# Shaping a minibinder for a Kocuria polyketide cyclase

The target, a polyketide cyclase from Kocuria: MSESTIQDLHAEDGIALRAAIDAPIETVWSFLRDPANHARIDGSQMVRAAVGQEPLEHVGQVFVMEMLWTDGTTQYRTENHVTRYDLEHRLEWLVADEGQEPQGWAWGWILRSTPEDTTEVVNYCDWSRASEQTRQAKGFPVVEKEKIEATLHRLADELS

The starting minibinder, 63 residues long: MTEEEKADAAEMVFMARVLILAFGDDEELKSLRRKVKSGEASEADIERFIELFREYGLSQPGD

The predicted pose of the binder on its target:
């Protein structure tokens, strides 16, 4: 992966990384659609736990996550609003701090089955719709590419 | 362009890169991304961009 790809994606308001997962798409999907599984793979270590959440089934659901900020000490919660739910192909949600409206940035996953019955995944953070005020306040990317790489490695380890 | 239109275009440009990453190089998608980024995309170009999401099994932008 080249530095130009990372900088280009940052300049175009997001970051995305791709990996191959040696598992069928339905296995990868079942894992990712369950917010209780996210802490086990989160390379940023910011995601600590899901709060009483059942696996996601459709657009419009809100799931709550216990979080630790990048300072390693500040605990908070997010309310994550599912905006895309394409069965076995795409999951996306807008992030909101607890009690707040979504602020125009999203996390997402895109999955593609291969002829070998394995899965290509892309994990992305999309701040293309965030206002300049929000961008200044958050300091994107909050989660850098090395942490997304770690998430992808952990996902591969969990499912292989 | 309105603020909403600018945000729509920015999202399309980013998502085109995500699709290229996910599904490999696609000259049509690269061309559409360039047109949207430059403000030169026609209504037909936008409709074609949305159709490409369906071909990849994904919901349309803005759905």

The site is a patch of target strands bordered by loops. I110, V122 and Y124 offer nonpolar surface among charged residues such as R84, D86, R90, R112 and R129. The binder lays its first helix across this patch, and its C-terminal loop reaches toward target D86.

All structures here are computed rather than measured, so read every change in binding as a prediction.

## The first helix and the C-terminal loop

Binder L21 rests against target A16, L17, R18 and V122, while binder S59 hydrogen-bonds to target D86. What does L21->E/S59->T do?

Result: Predicted binding is improved, and this candidate becomes the current lead. E21 lies against target L9 instead, and T59 keeps the hydrogen bonds while also packing against target D86. Threonine's extra methyl group may give a closer fit, but neither mutation is tested alone.

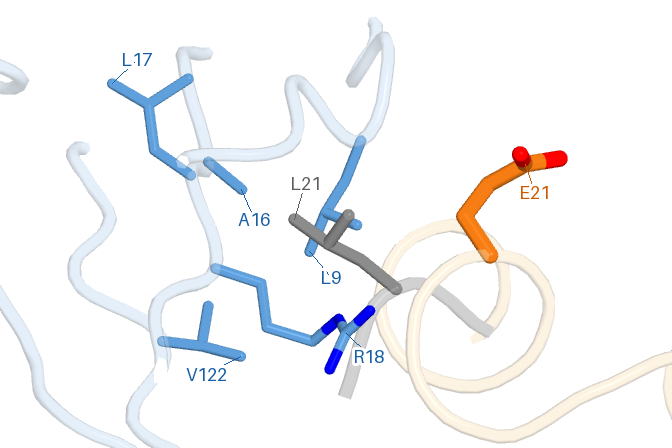
L21->E, with the old side chain gray, the new one orange, and target L9, A16, L17, R18 and V122 blue. Each close-up shows one of several predicted models, with close polar atoms joined by dashes; some don't hold up in repeat predictions, and the text doesn't count them.

Binder D8 starts out paired with target R129 but has no stable target contact in the current lead. Does D8->T matter?

Result: Predicted binding is essentially unchanged, and the lead keeps D8. Threonine finds no lasting partner either, suggesting that this charge is dispensable.

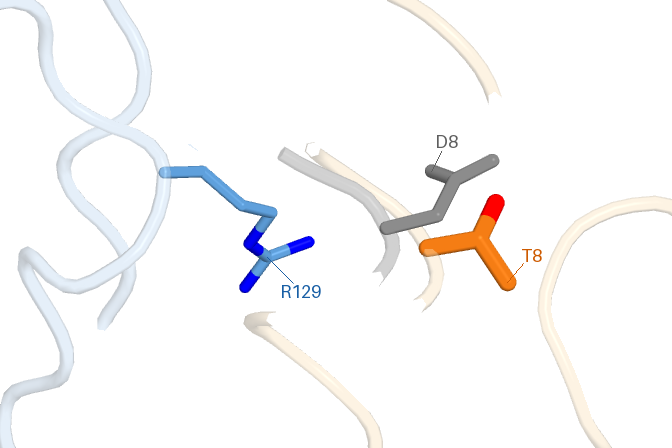
D8->T, shown with target R129.

In the binder's loop, G57 only grazes target D86 and H89. How does G57->Q fare?

Result: The mutation is expected to hurt and is dropped. Glutamine merely brushes target R84 and R90, while binder L58 loses target R90 and binder T59 loses its backbone hydrogen bond to target D86. Glycine's flexibility may help the loop settle.

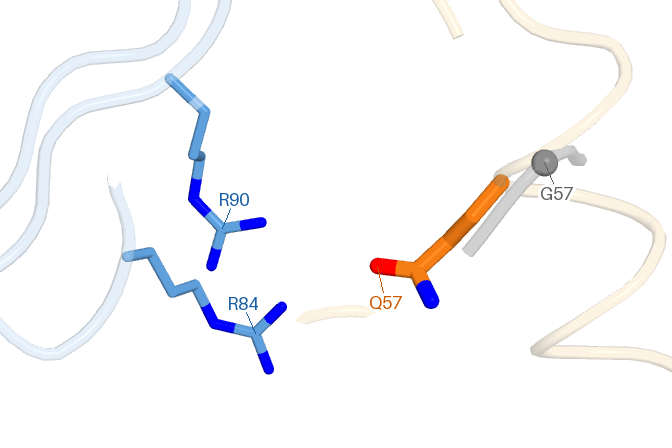
G57->Q near target R84 and R90, with the old binder laid onto the new pose.

Binder E11, on the first helix, forms salt bridges with target R84 and R129, and loop residue L58 leans on target R90. What follows from E11->D/L58->F?

Result: Predicted binding is reduced, so the lead stands. F58 reaches target H89, R90 and I110, but D11 bridges only to target R84. The shorter acid may cost more than the ring adds, though their effects cannot be separated.

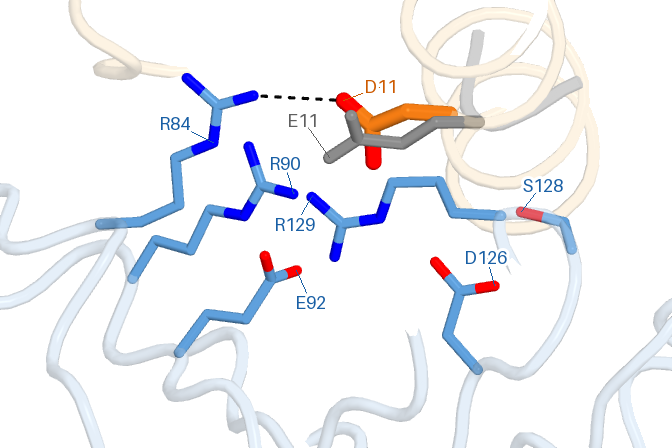
E11->D among target R84, R90, E92, D126 and R129.

Besides its salt bridges, binder E11 has like-charged neighbors in target E92 and D126. What happens with E11->S?

Result: This mutation is predicted to be harmful and is not kept. Serine hydrogen-bonds to target D126 and makes a backbone hydrogen bond with S128, but both salt bridges vanish. Attraction to the arginines seems to outweigh repulsion from the acids.

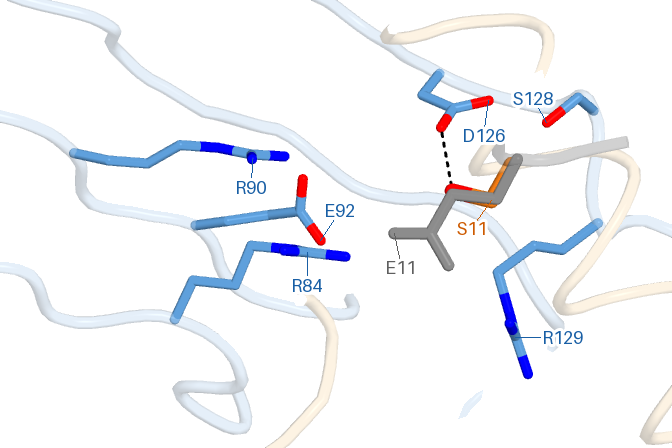
E11->S among target R84, E92, D126, S128 and R129.

## The middle of the first helix and the helices behind it

Binder F14 sits against target A11, D13, G14, Y124 and D126, and binder M15 against target R90, I110 and Y124. What is the effect of F14->L/M15->V?

Result: Predicted binding is sharply reduced, and the candidate is discarded. The binder cannot be placed reliably, so there are no new contacts to read. Shrinking both side chains may leave too little surface against target Y124.

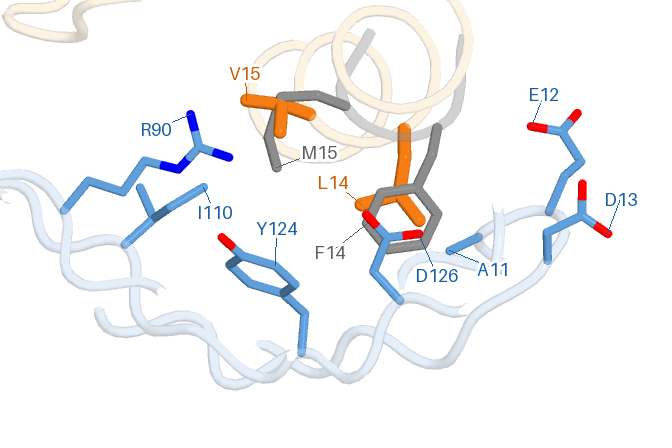
F14->L/M15->V with target A11, D13, R90, I110, Y124 and D126.

Binder F14 meets that patch around target G14 and Y124 with an aromatic ring. How does a different ring, F14->H, compare?

Result: It is expected to hurt badly, and F14 stays. No dependable bound arrangement emerges. This lone mutation suggests that the patch needs phenylalanine's size or nonpolar character, beyond aromaticity alone.

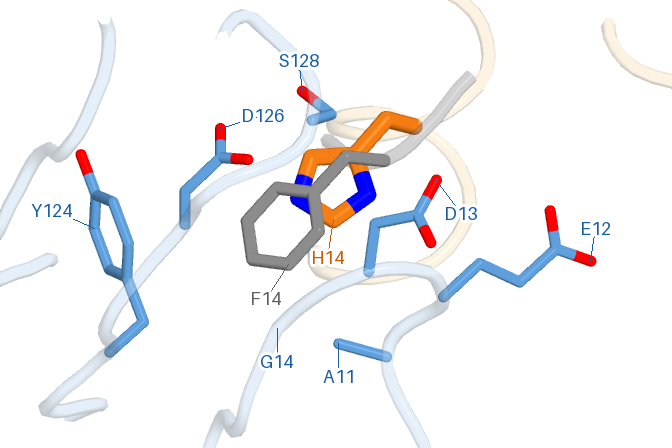
F14->H with target A11, D13, G14, Y124 and D126.

Binder F49, on the third helix, makes no lasting contact with the target. Does F49->L change anything?

Result: The mutation is predicted to be helpful and joins the current lead. Leucine has no stable target contact either, so the contacts do not explain the gain. Altered packing within the binder is one possibility.

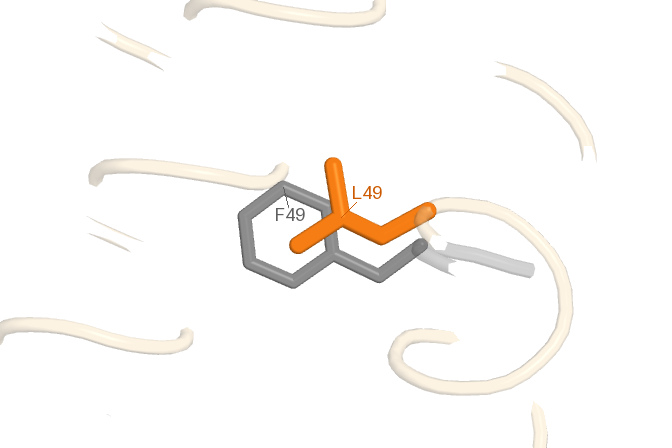
F49->L, with no target residue close enough to draw.

Binder R17 touches target H10 and hydrogen-bonds to its backbone, a helical turn from where F14 meets target Y124. What about F14->R/R17->N?

Result: Predicted binding is greatly reduced, and neither mutation is kept. The binder's placement becomes uncertain. A charge replacing the nonpolar ring is a plausible cause, though N17 may contribute.

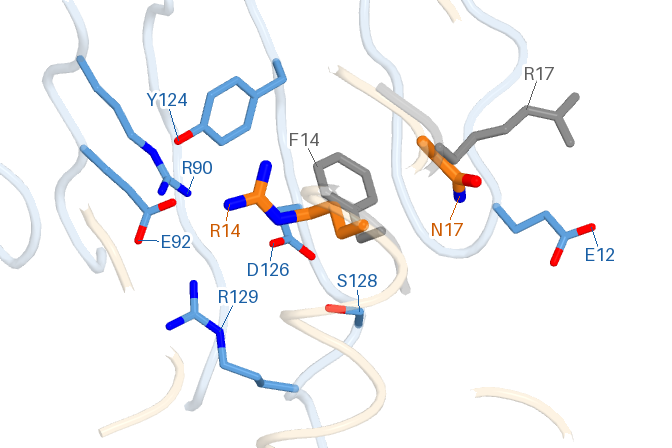
F14->R/R17->N laid onto the earlier design's pose, near target E12, R90, E92, Y124 and D126.

Binder A10 rests on target S128, and binder R17 still holds the backbone of target H10. How does A10->S/R17->I turn out?

Result: The pair is predicted to be very harmful, leaving the lead as it is. S10 still touches target S128, whereas I17 gives up target H10 for E12. A branched, nonpolar side chain may suit this polar loop poorly, but serine could also weaken the helix.

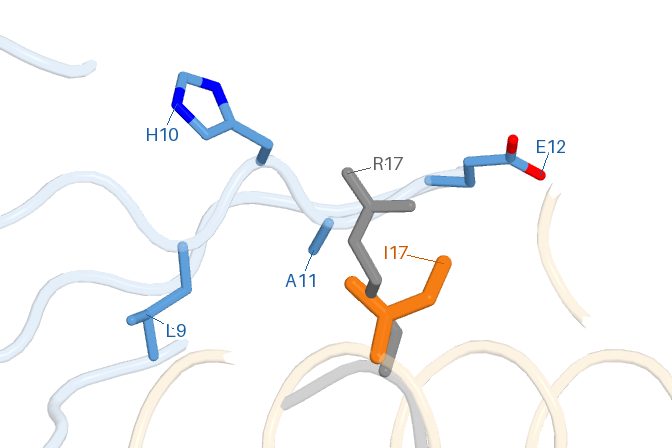
R17->I beside target L9, H10, A11 and E12.

With binder M15 on target R90, I110 and Y124, and binder R17 on target H10, what does M15->I/R17->K bring?

Result: Predicted binding is improved, and both mutations enter the current lead. Binder I15 keeps target R90 and Y124, while K17 only skims target L9, H10 and A11. The hydrogen bond to H10 therefore looks dispensable. Isoleucine may help by being less flexible than methionine, but the contacts offer no clear explanation and neither mutation is isolated.

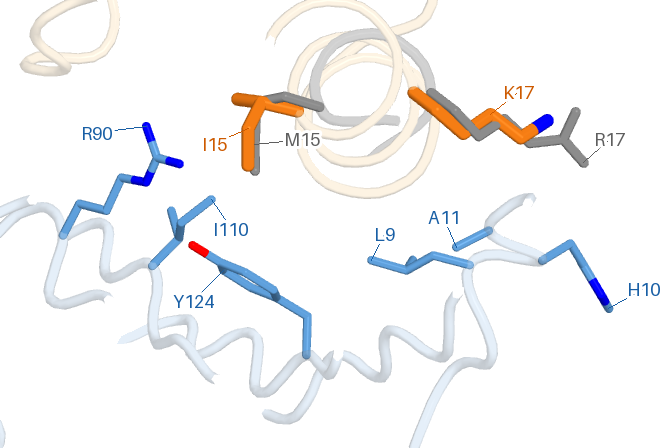
M15->I/R17->K with target L9, H10, A11, R90, I110 and Y124.

Neither binder R34, on the second helix, nor I46, on the third, consistently touches the target. What comes of R34->Q/I46->V?

Result: These mutations are expected to hurt severely and are set aside. Neither new residue engages the target, yet binder R33 loses its salt bridge to target E12, and binder V18 and F23 lose target V122 and E120, respectively. The supporting helices may have shifted.

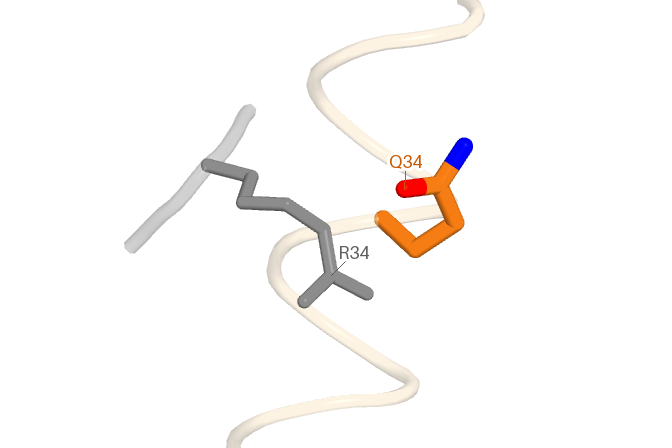
R34->Q, with the old binder laid onto the new pose and no target residue close enough to draw.

Binder E4, early in the first helix, and I50, in the third, also lack steady target partners. What does E4->Q/I50->K do?

Result: The pair is predicted to be harmless but offers no clear gain, so it is not adopted. Both positions remain outside the interface, which may explain the tolerance.

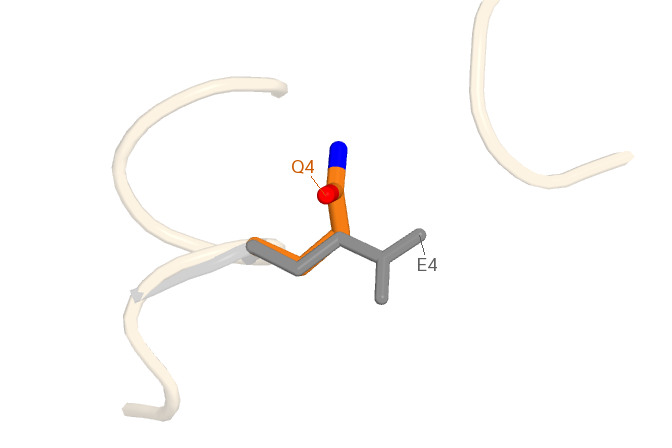
E4->Q, with no target residue within drawing range.

## The first helix from F14 to F23

In the current lead, binder F14 contacts target A11, G14, Y124 and D126. Binder E21 touches target L9 and makes a backbone hydrogen bond with Q7. How does F14->H/E21->R fare?

Result: Predicted binding is strongly reduced, and the lead holds. The candidate yields no trustworthy bound structure. Histidine alone does the same in an earlier lead, so this says little about R21.

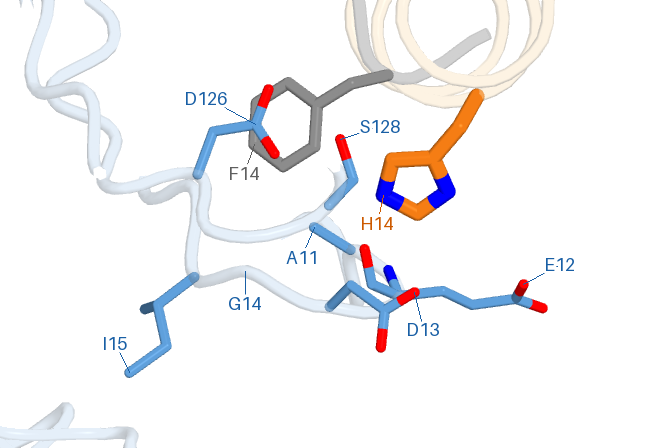
F14->H with target A11, E12, D13, G14, I15 and D126.

Binder A22 touches target L9, two turns from where F14 lies on target G14 and Y124. What is the effect of F14->M/A22->I?

Result: The combination is predicted to be highly harmful and is rejected. M14 keeps target A11, Y124 and D126 but loses G14, while I22 meets target V122 and makes a backbone hydrogen bond with R112. Binder I15 and F23 both lose packing. The missing ring, the added bulk at position 22, or both may unseat the helix.

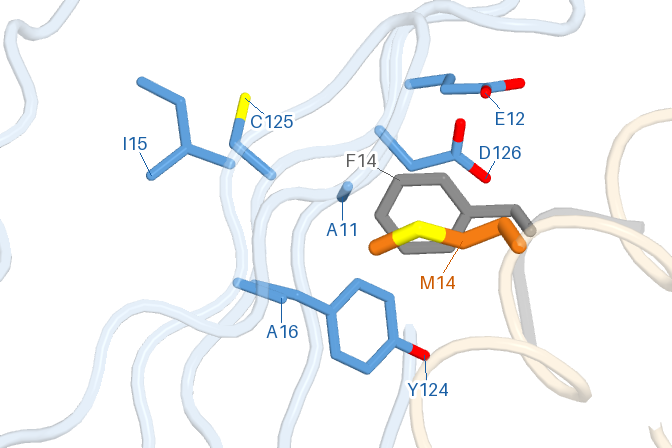
F14->M with target A11, I15, Y124, C125 and D126.

Binder F23 lies against target I110, R112 and E120, and binder G57 lightly brushes target D86 and H89. What happens with F23->E/G57->Q?

Result: Predicted binding is much reduced, and neither mutation carries forward. The binder finds no convincing position. G57->Q is already expected to hurt alone, and the larger drop suggests an added cost from putting an acid beside target I110 and E120.

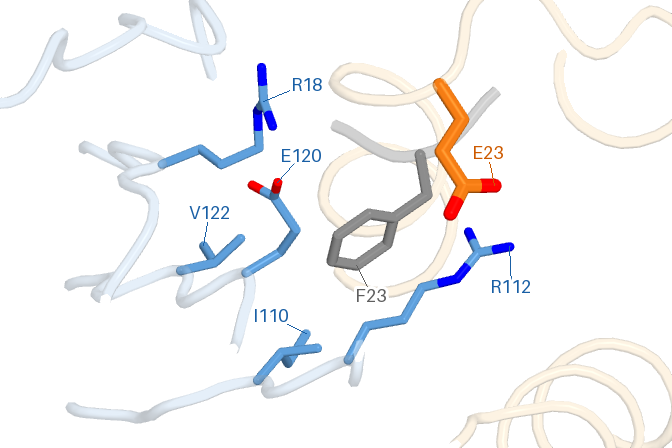
F23->E laid onto the earlier design's pose, near target R18, I110, R112, E120 and V122.

## The interface as a whole

The best design carries M15->I/R17->K/L21->E/F49->L/S59->T, and its predicted binding is greatly improved over the start, with a confidently modeled interface.

Its sequence: MTEEEKADAAEMVFIAKVLIEAFGDDEELKSLRRKVKSGEASEADIERLIELFREYGLTQPGD

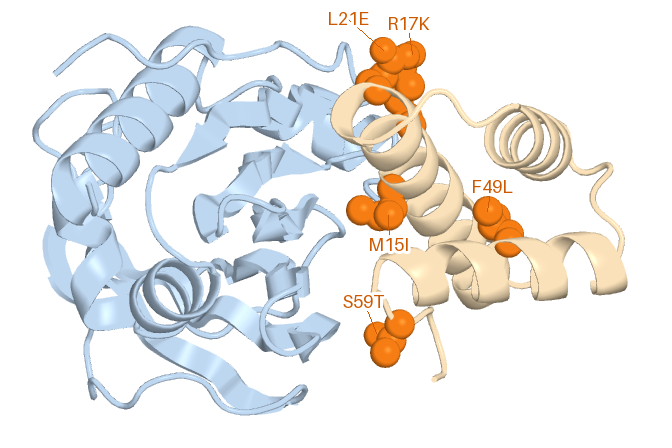
The whole final complex, with the target pale blue, the binder pale orange, and side chains that differ from the start as orange spheres.

The predictions favor a helix that sets phenylalanine 14 against target G14 and Y124, with glutamate 11 reaching target R84, R90 and R129. Nonpolar binder residues I15, V18 and F23 cover target Y124, V122 and I110. In the binder's loop, the favored arrangement is glycine at 57, leucine at 58 and a small hydroxyl-bearing residue at 59 facing target D86. Binder K17 and E21 appear compatible with the site's edge, though each is supported only as part of a pair.

The predictions argue against replacing binder F14, since every candidate that does so fares far worse. They also discourage shortening or neutralizing E11, placing glutamine at 57 and, less certainly, placing an acid at 23. Positions away from the target deserve care too, because mutations in the supporting helices can move predicted binding in either direction.